Designing a minibinder against DNA polymerase III subunit chi

Target, DNA polymerase III subunit chi from Alphaproteobacteria: MTTRVDFYQLSCDPVDVTVAKLARKVLQAGERLLVVSADEAQRSHLSKVLWEQGGAAFLANGMAGGAHETRQPILLSEGSAAPNDARMALIADGRWREEALGFDRVLLLFDATQRDAAAELWRRFAKDETIDNRINKQDENGAWREGA

Starting binder: MKTEKEKVKEVIMLLKAGILGGYPENPSEKVIEKMHEKVLEKIKEYNLEKFKKVLELVEEGKPEEAEKLLEKLIEE

Backbone model:
Amino acid sequence: MTTRVDFYQLSCDPVDVTVAKLARKVLQAGERLLVVSADEAQRSHLSKVLWEQGGAAFLANGMAGGAHETRQPILLSEGSAAPNDARMALIADGRWREEALGFDRVLLLFDATQRDAAAELWRRFAKDETIDNRINKQDENGAWREGA
Amino acid sequence: MKTEKEKVKEVIMLLKAGILGGYPENPSEKVIEKMHEKVLEKIKEYNLEKFKKVLELVEEGKPEEAEKLLEKLIEE
Repeated sequence: MTTRVDFYQLSCDPVDVTVAKLARKVLQAGERLLVVSADEAQRSHLSKVLWEQGGAAFLANGMAGGAHETRQPILLSEGSAAPNDARMALIADGRWREEALGFDRVLLLFDATQRDAAAELWRRFAKDETIDNRINKQDENGAWREGA
Repeated sequence: MKTEKEKVKEVIMLLKAGILGGYPENPSEKVIEKMHEKVLEKIKEYNLEKFKKVLELVEEGKPEEAEKLLEKLIEE
């Protein structure tokens, strides 16, 4: 099994804006998403942003363990279980979890304070033939570009 | 310029959010009202009137019926 891990280096957009942009693309592709953070306050904030600020769309979501969790296209969780059958995970707190390698694709968001830890993960994944790792950075117009 | 498929996908995404907003754990009534306005706006803008009945079922508090109808329309 091969896992694709996309590293997203946060720069001009804050994490909540980035999550909303990525989640919109995931749902537009017909996929479901698990959004992972250990921070309950961050999960609550992201839930509100996804419902209220996801561009022209209201990005439906709920908490893992909540009612109707199996129906949500986006689940917010502290763990890696995906009862909504998501095959994609987004790590919003920059803290890598080995269980994420059970997904087809992982979007790892990290900021400047986490750059050294992300670089260690990058070097480790580069030696692992079961992992296809890629990096994304924003250009001057705010567009996310691979390999920038 | 959006393709017809992209327009349909956008309306479907919004309708799925409207259906989920009809269940108890979901957002405030004010957010739901804005969601309904946006869905109707896009249905009219994109000339996708066949999806309007799904929104009507959501507004009537019938999210399960709305979901079944949406699934049928997607398969067509």

Nothing was tested at the bench; all structures and effects on binding were computed predictions.

1. L14W/E67Q was compared with the starting design, the initial reference. Binder Leu14 had grazed target Ala56, Ala57 and Phe58, and binder Glu67 had just reached target Arg71. Predicted target engagement was reduced. No reliable binding pose emerged, so neither the bulky tryptophan nor the lost charge could be singled out.

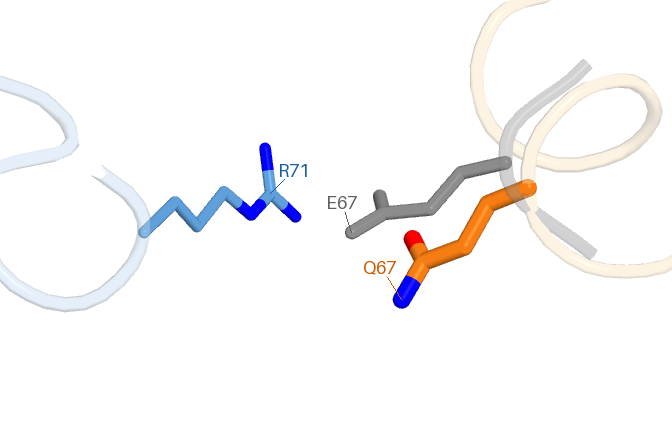
E67Q overlaid on the reference pose near target Arg71, with the old side chain gray, the new one orange and target residues blue. Throughout, dashed lines are the polar contacts of just the one model drawn; only those that persist from model to model count as bonds in the text.

2. E25S/K34R changed binder Glu25, a loop residue hydrogen-bonded to target Gln72 and the Ala67 backbone, and binder Lys34, which lay against target Phe58. The short version: no real change in predicted binding, and the reference stayed. Ser25 made no lasting contact and Arg34 only brushed Phe58, suggesting the old interactions contributed little.

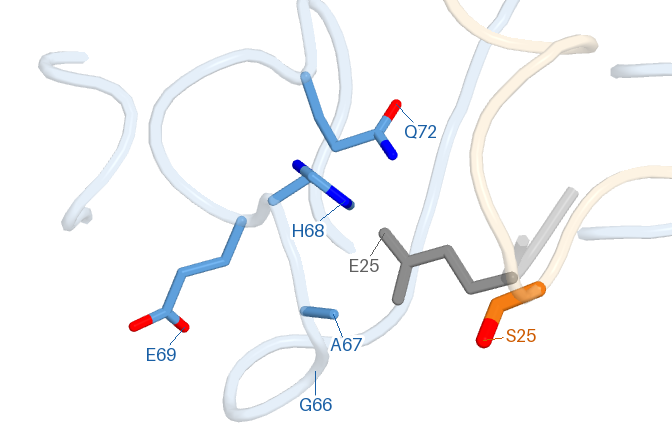
E25S beside target Ala67, His68 and Gln72.

3. P27M replaced the binder loop proline that rested on target Trp51. Its predicted affinity came out behind the reference. The mutant could not be placed with confidence; perhaps proline's rigid ring had held the loop in shape.

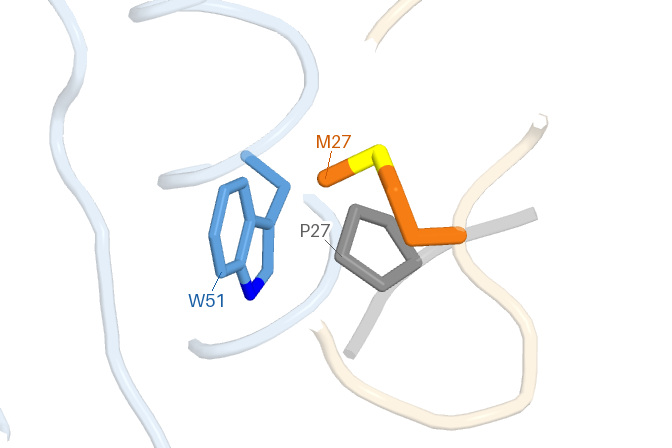
P27M beside target Trp51.

4. L20Y/K38E altered binder Leu20, nestled among target Ala60, Arg71, Gln72 and Pro73, and binder Lys38, which leaned on target Phe58. My read of the prediction: probably a loss in affinity. The pose became uncertain. Tyrosine may have been too large, though the charge reversal could also have mattered.

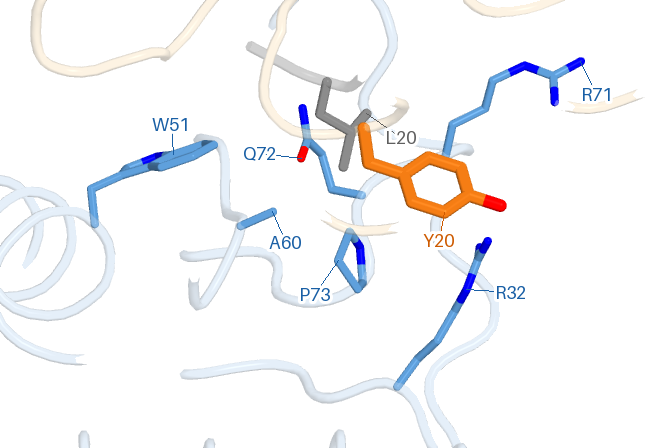
L20Y among target Ala60, Arg71, Gln72 and Pro73.

5. A17I/N26P changed binder Ala17, in helix 1 against target Phe58, and binder Asn26, which skimmed target Trp51 and Gln72. When the pair was modeled, the complex was destabilized. No dependable pose remained, possibly because isoleucine crowded the interface or proline distorted the loop.

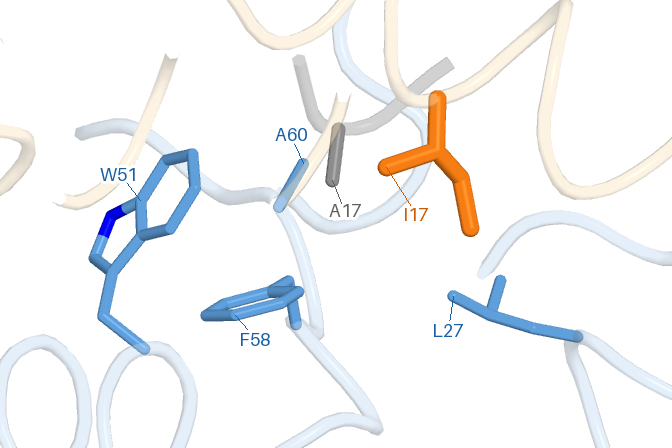
A17I near target Leu27, Trp51, Phe58 and Ala60.

6. P27M/E64Q again replaced the binder proline on target Trp51, along with binder Glu64, which had no regular target partner. According to the prediction, this made the binder worse at holding the target. Its placement was unresolved, and since P27M had lost on its own, that change was the likelier cause.

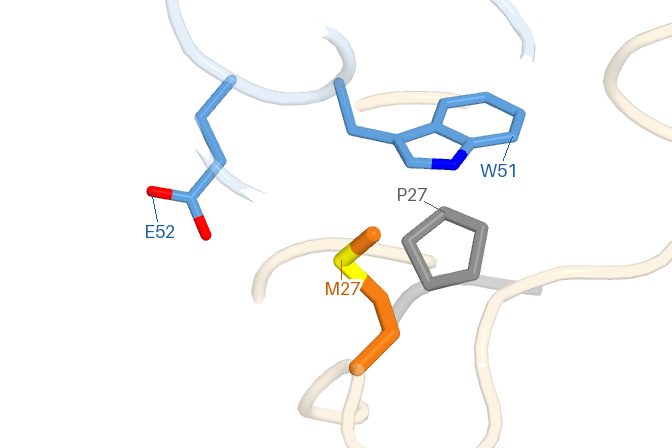
P27M near target Trp51 and Glu52.

7. P24D/V31I changed binder Pro24, at the edge of target His68, and binder Val31, in helix 2 against target Glu52 and Phe58. Predicted engagement improved, and this mutant became the reference. Asp24 hydrogen-bonded to target Gln72, while Ile31 kept valine's partners with one more carbon. Either the polar bond or fuller packing could have supplied the gain.

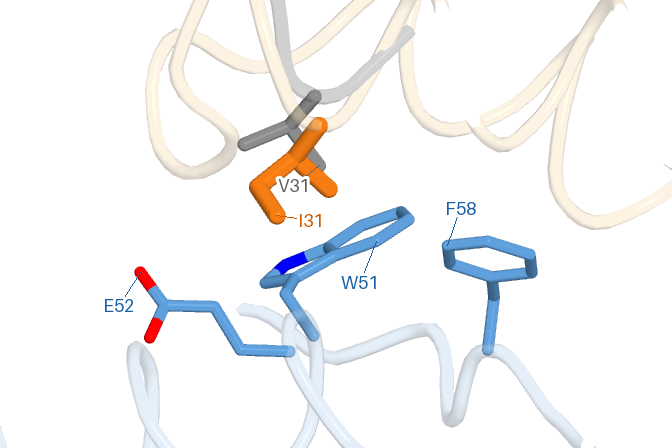
V31I beside target Trp51, Glu52 and Phe58.

8. A17L/E67K replaced binder Ala17, now in light contact with target Trp51, Phe58 and Ala60, and binder Glu67, now salt-bridged to target Arg71. In short, much worse binding was predicted. There was no trustworthy pose, but leucine may have overfilled a small space, and lysine would be expected to repel the arginine.

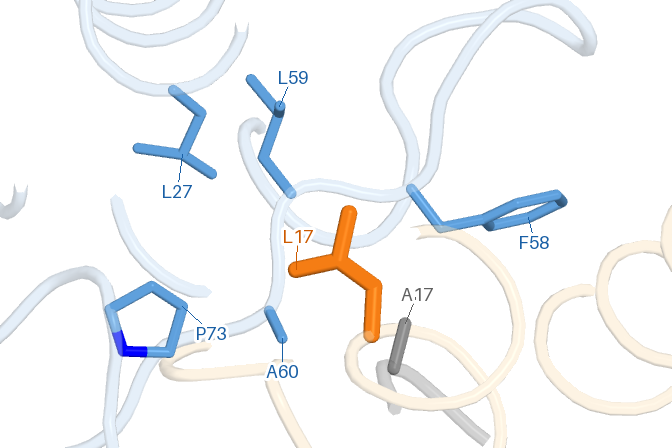
A17L overlaid on the reference pose near target Leu27, Phe58 and Ala60.

9. M13I/L20M changed two residues in binder helix 1: Met13, which touched target Leu27, and Leu20, which touched target Ala60, Arg71 and Pro73. Predicted affinity came out far ahead, and both changes entered the reference. Ile13 kept Leu27 and added target Gln28, while Met20 traded Pro73 for target Gln72. Binder Leu14 and Ala17 also settled against target Phe58 and Trp51, respectively, suggesting that the whole helix sat more snugly.

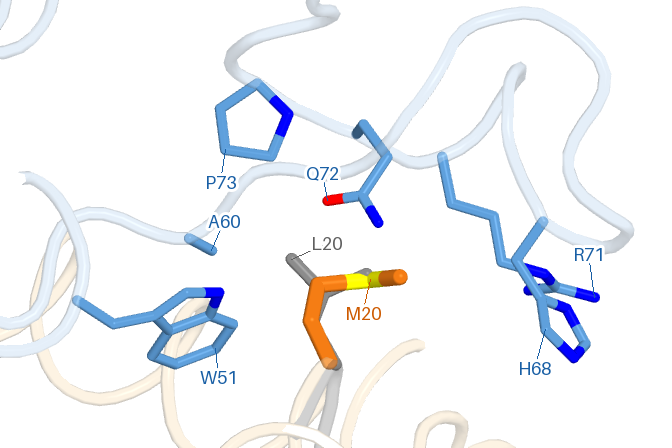
L20M among target Ala60, Arg71, Gln72 and Pro73.

10. Y23L replaced binder Tyr23, which lay against target His68 and Arg71 and hydrogen-bonded to the latter. I read the prediction as no real difference, so tyrosine stayed. Leu23 kept both packing partners and made a backbone hydrogen bond to His68, while binder Lys16 came near the similarly charged target Arg32. The aromatic ring seemed dispensable as long as the packing survived.

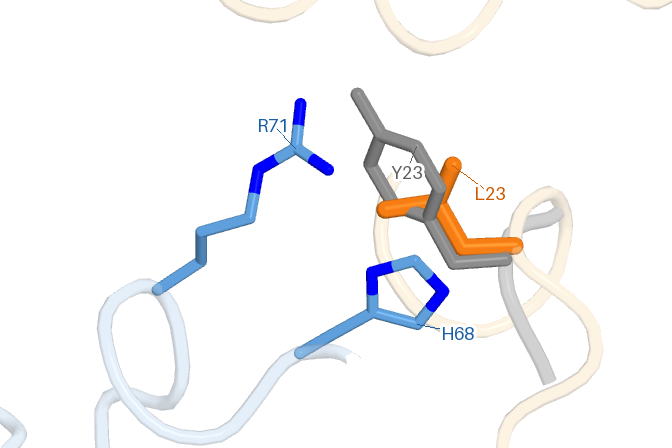
Y23L beside target His68 and Arg71.

11. I13Y/Y23Q changed binder Ile13, seated on target Leu27 and Gln28, and binder Tyr23, on target His68 and Arg71. The modeled complex was strongly destabilized. No clear arrangement emerged. A ring may not have fitted at position 13, or polar glutamine may have packed poorly at 23.

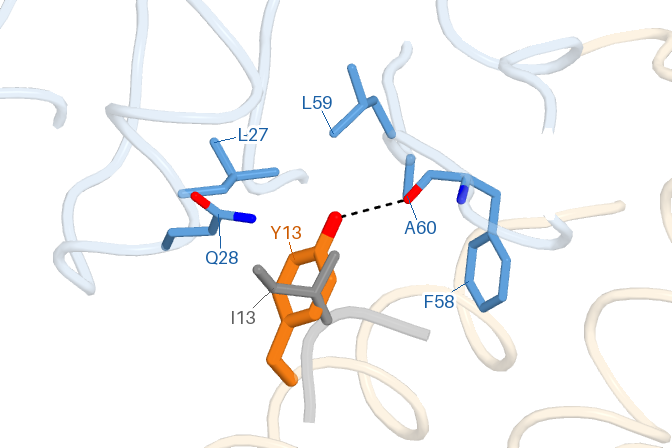
I13Y near target Leu27, Gln28 and Phe58.

12. M35I replaced binder Met35, in helix 2 against target Phe58. The prediction had the binder holding the target better, making this mutant the reference. Ile35 reached target Trp51 as well as Phe58, although binder Ala17 lost its Trp51 contact. The compact, branched side chain probably fitted the two aromatic rings better than flexible methionine.

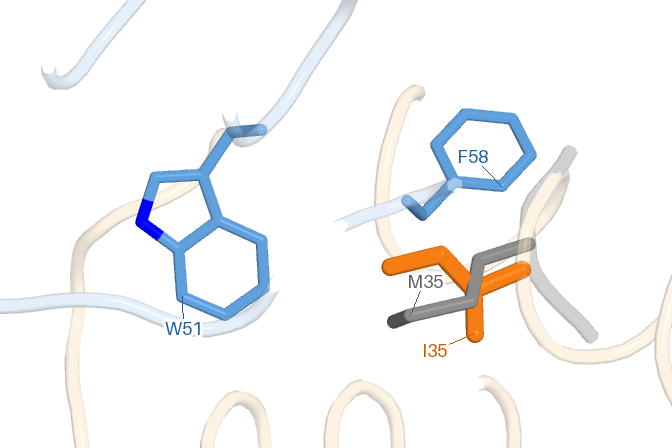
M35I beside target Trp51 and Phe58.

13. M20S/I35Y changed binder Met20, on target Ala60, Arg71 and Gln72, and binder Ile35, on target Trp51 and Phe58. Predicted engagement fell sharply. With no convincing pose, I could only infer that serine left a gap, tyrosine crowded the aromatic rings, or both.

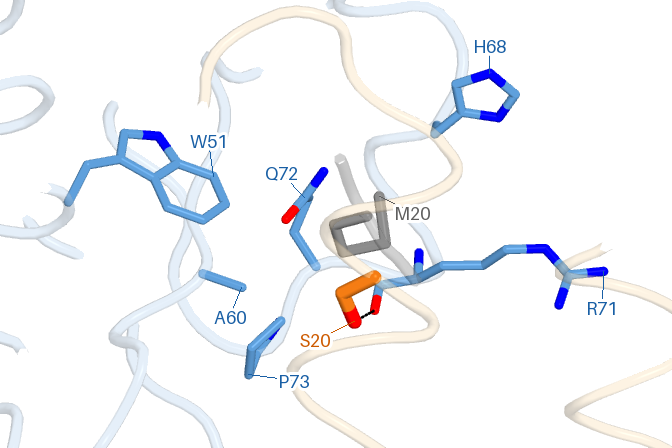
M20S among target Ala60, Arg71 and Gln72.

14. D24N/I35W changed binder Asp24, by now only grazing target Gln72, and binder Ile35, on target Trp51 and Phe58. The short version: much weaker predicted binding. Asn24 hydrogen-bonded to target Gln72 and the Asn61 backbone, but Trp35 kept only Phe58, and binder Met20 lost Gln72. The added bonds apparently could not offset the poorer packing, plausibly caused by tryptophan's bulk.

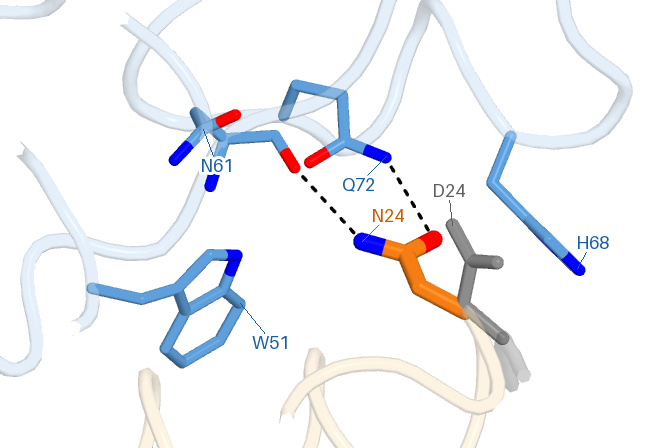
D24N near target Asn61, His68 and Gln72.

15. L14V/K16I replaced binder Leu14, resting on target Phe58, and binder Lys16, marginally touching target Ala60. Computed affinity came out far behind the reference. The mutant had no well-defined pose. Valine may have been too short to reach Phe58, and two more beta-branched residues could have weakened helix 1.

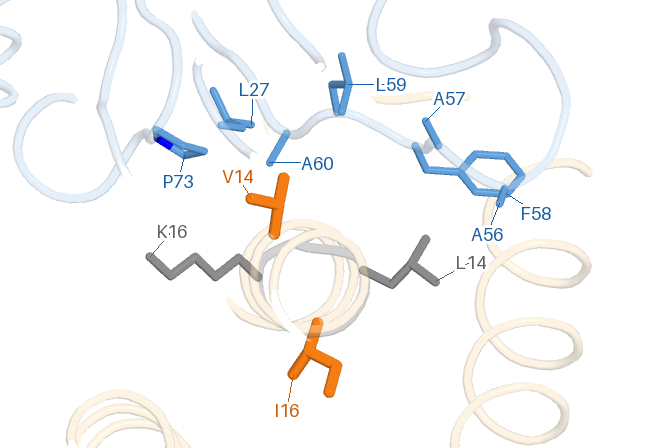
L14V/K16I overlaid on the reference pose near target Ala56, Phe58 and Ala60.

16. Y23F/K38M removed the hydroxyl from binder Tyr23, which hydrogen-bonded to target Arg71, and the charge from binder Lys38, which lay along target Ala56 and Phe58. My read: probably no real difference in predicted affinity, and the reference stood. Phe23 touched target His68 and Arg71 without hydrogen bonds, again suggesting that packing mattered most there. Met38 only brushed Ala56, at no evident net cost.

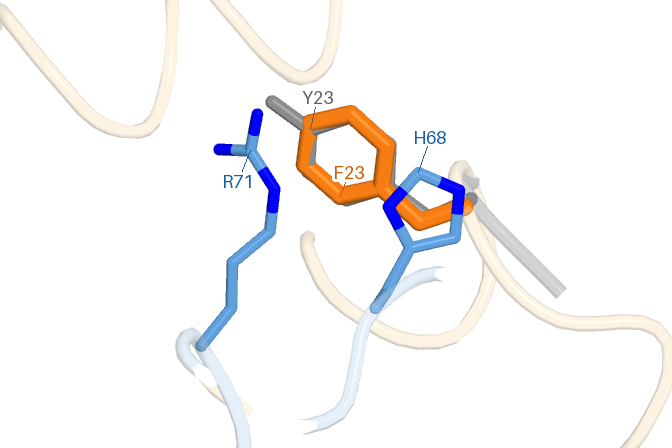
Y23F beside target His68 and Arg71.

17. M20L put the original leucine in place of binder Met20, which contacted target Ala60, Arg71 and Gln72. In the model, the complex was destabilized. Leu20 kept those partners and added target Pro73, so the contacts did not explain the loss. Methionine's unbranched chain may simply have fitted with less strain.

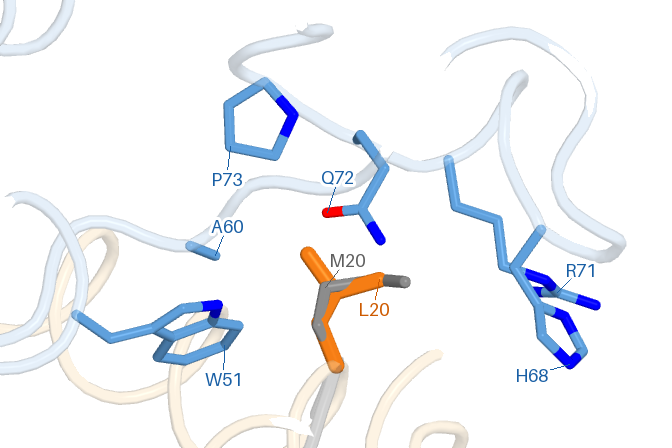
M20L among target Ala60, Arg71, Gln72 and Pro73.

The best design was mutant 12, carrying M13I/L20M/P24D/V31I/M35I, with a confidently modeled interface and far better predicted binding than the start.

Final binder: MKTEKEKVKEVIILLKAGIMGGYDENPSEKIIEKIHEKVLEKIKEYNLEKFKKVLELVEEGKPEEAEKLLEKLIEE

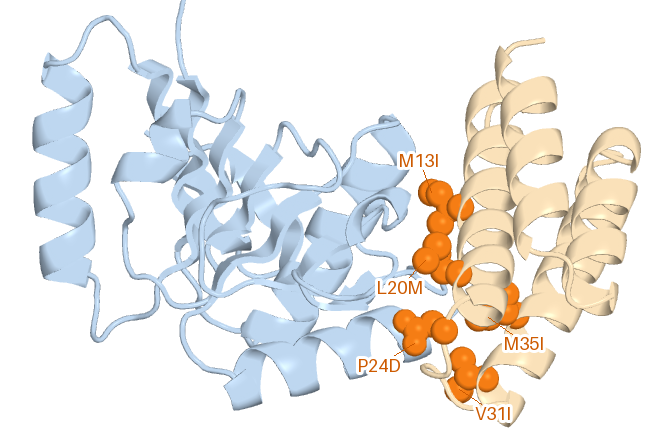
The final complex, with the target pale blue, the binder pale orange and side chains changed from the start as orange spheres.

The predictions favored medium-sized nonpolar side chains around target Trp51 and Phe58, supplied by binder Leu14, Pro27, Ile31 and Ile35, with a small alanine at 17. Binder Ile13 covered target Leu27 and Gln28, and binder Met20 lay against target Ala60, Arg71 and Gln72. Of the retained changes, only Met20 and Ile35 were supported by single-change comparisons; Ile13, Asp24 and Ile31 each arrived with another change. Binder position 23 accepted tyrosine, phenylalanine or leucine against target His68 and Arg71, and binder Glu67 gave that arginine an acidic partner.

The predictions disfavored methionine in place of binder Pro27. They also argued, from paired changes only, against large aromatics at binder positions 13, 14, 20 and 35, enlarging 17, shrinking 14 or 20, and removing the acid at 67. Overall, a close nonpolar fit appeared to count for more than extra hydrogen bonds from the loop.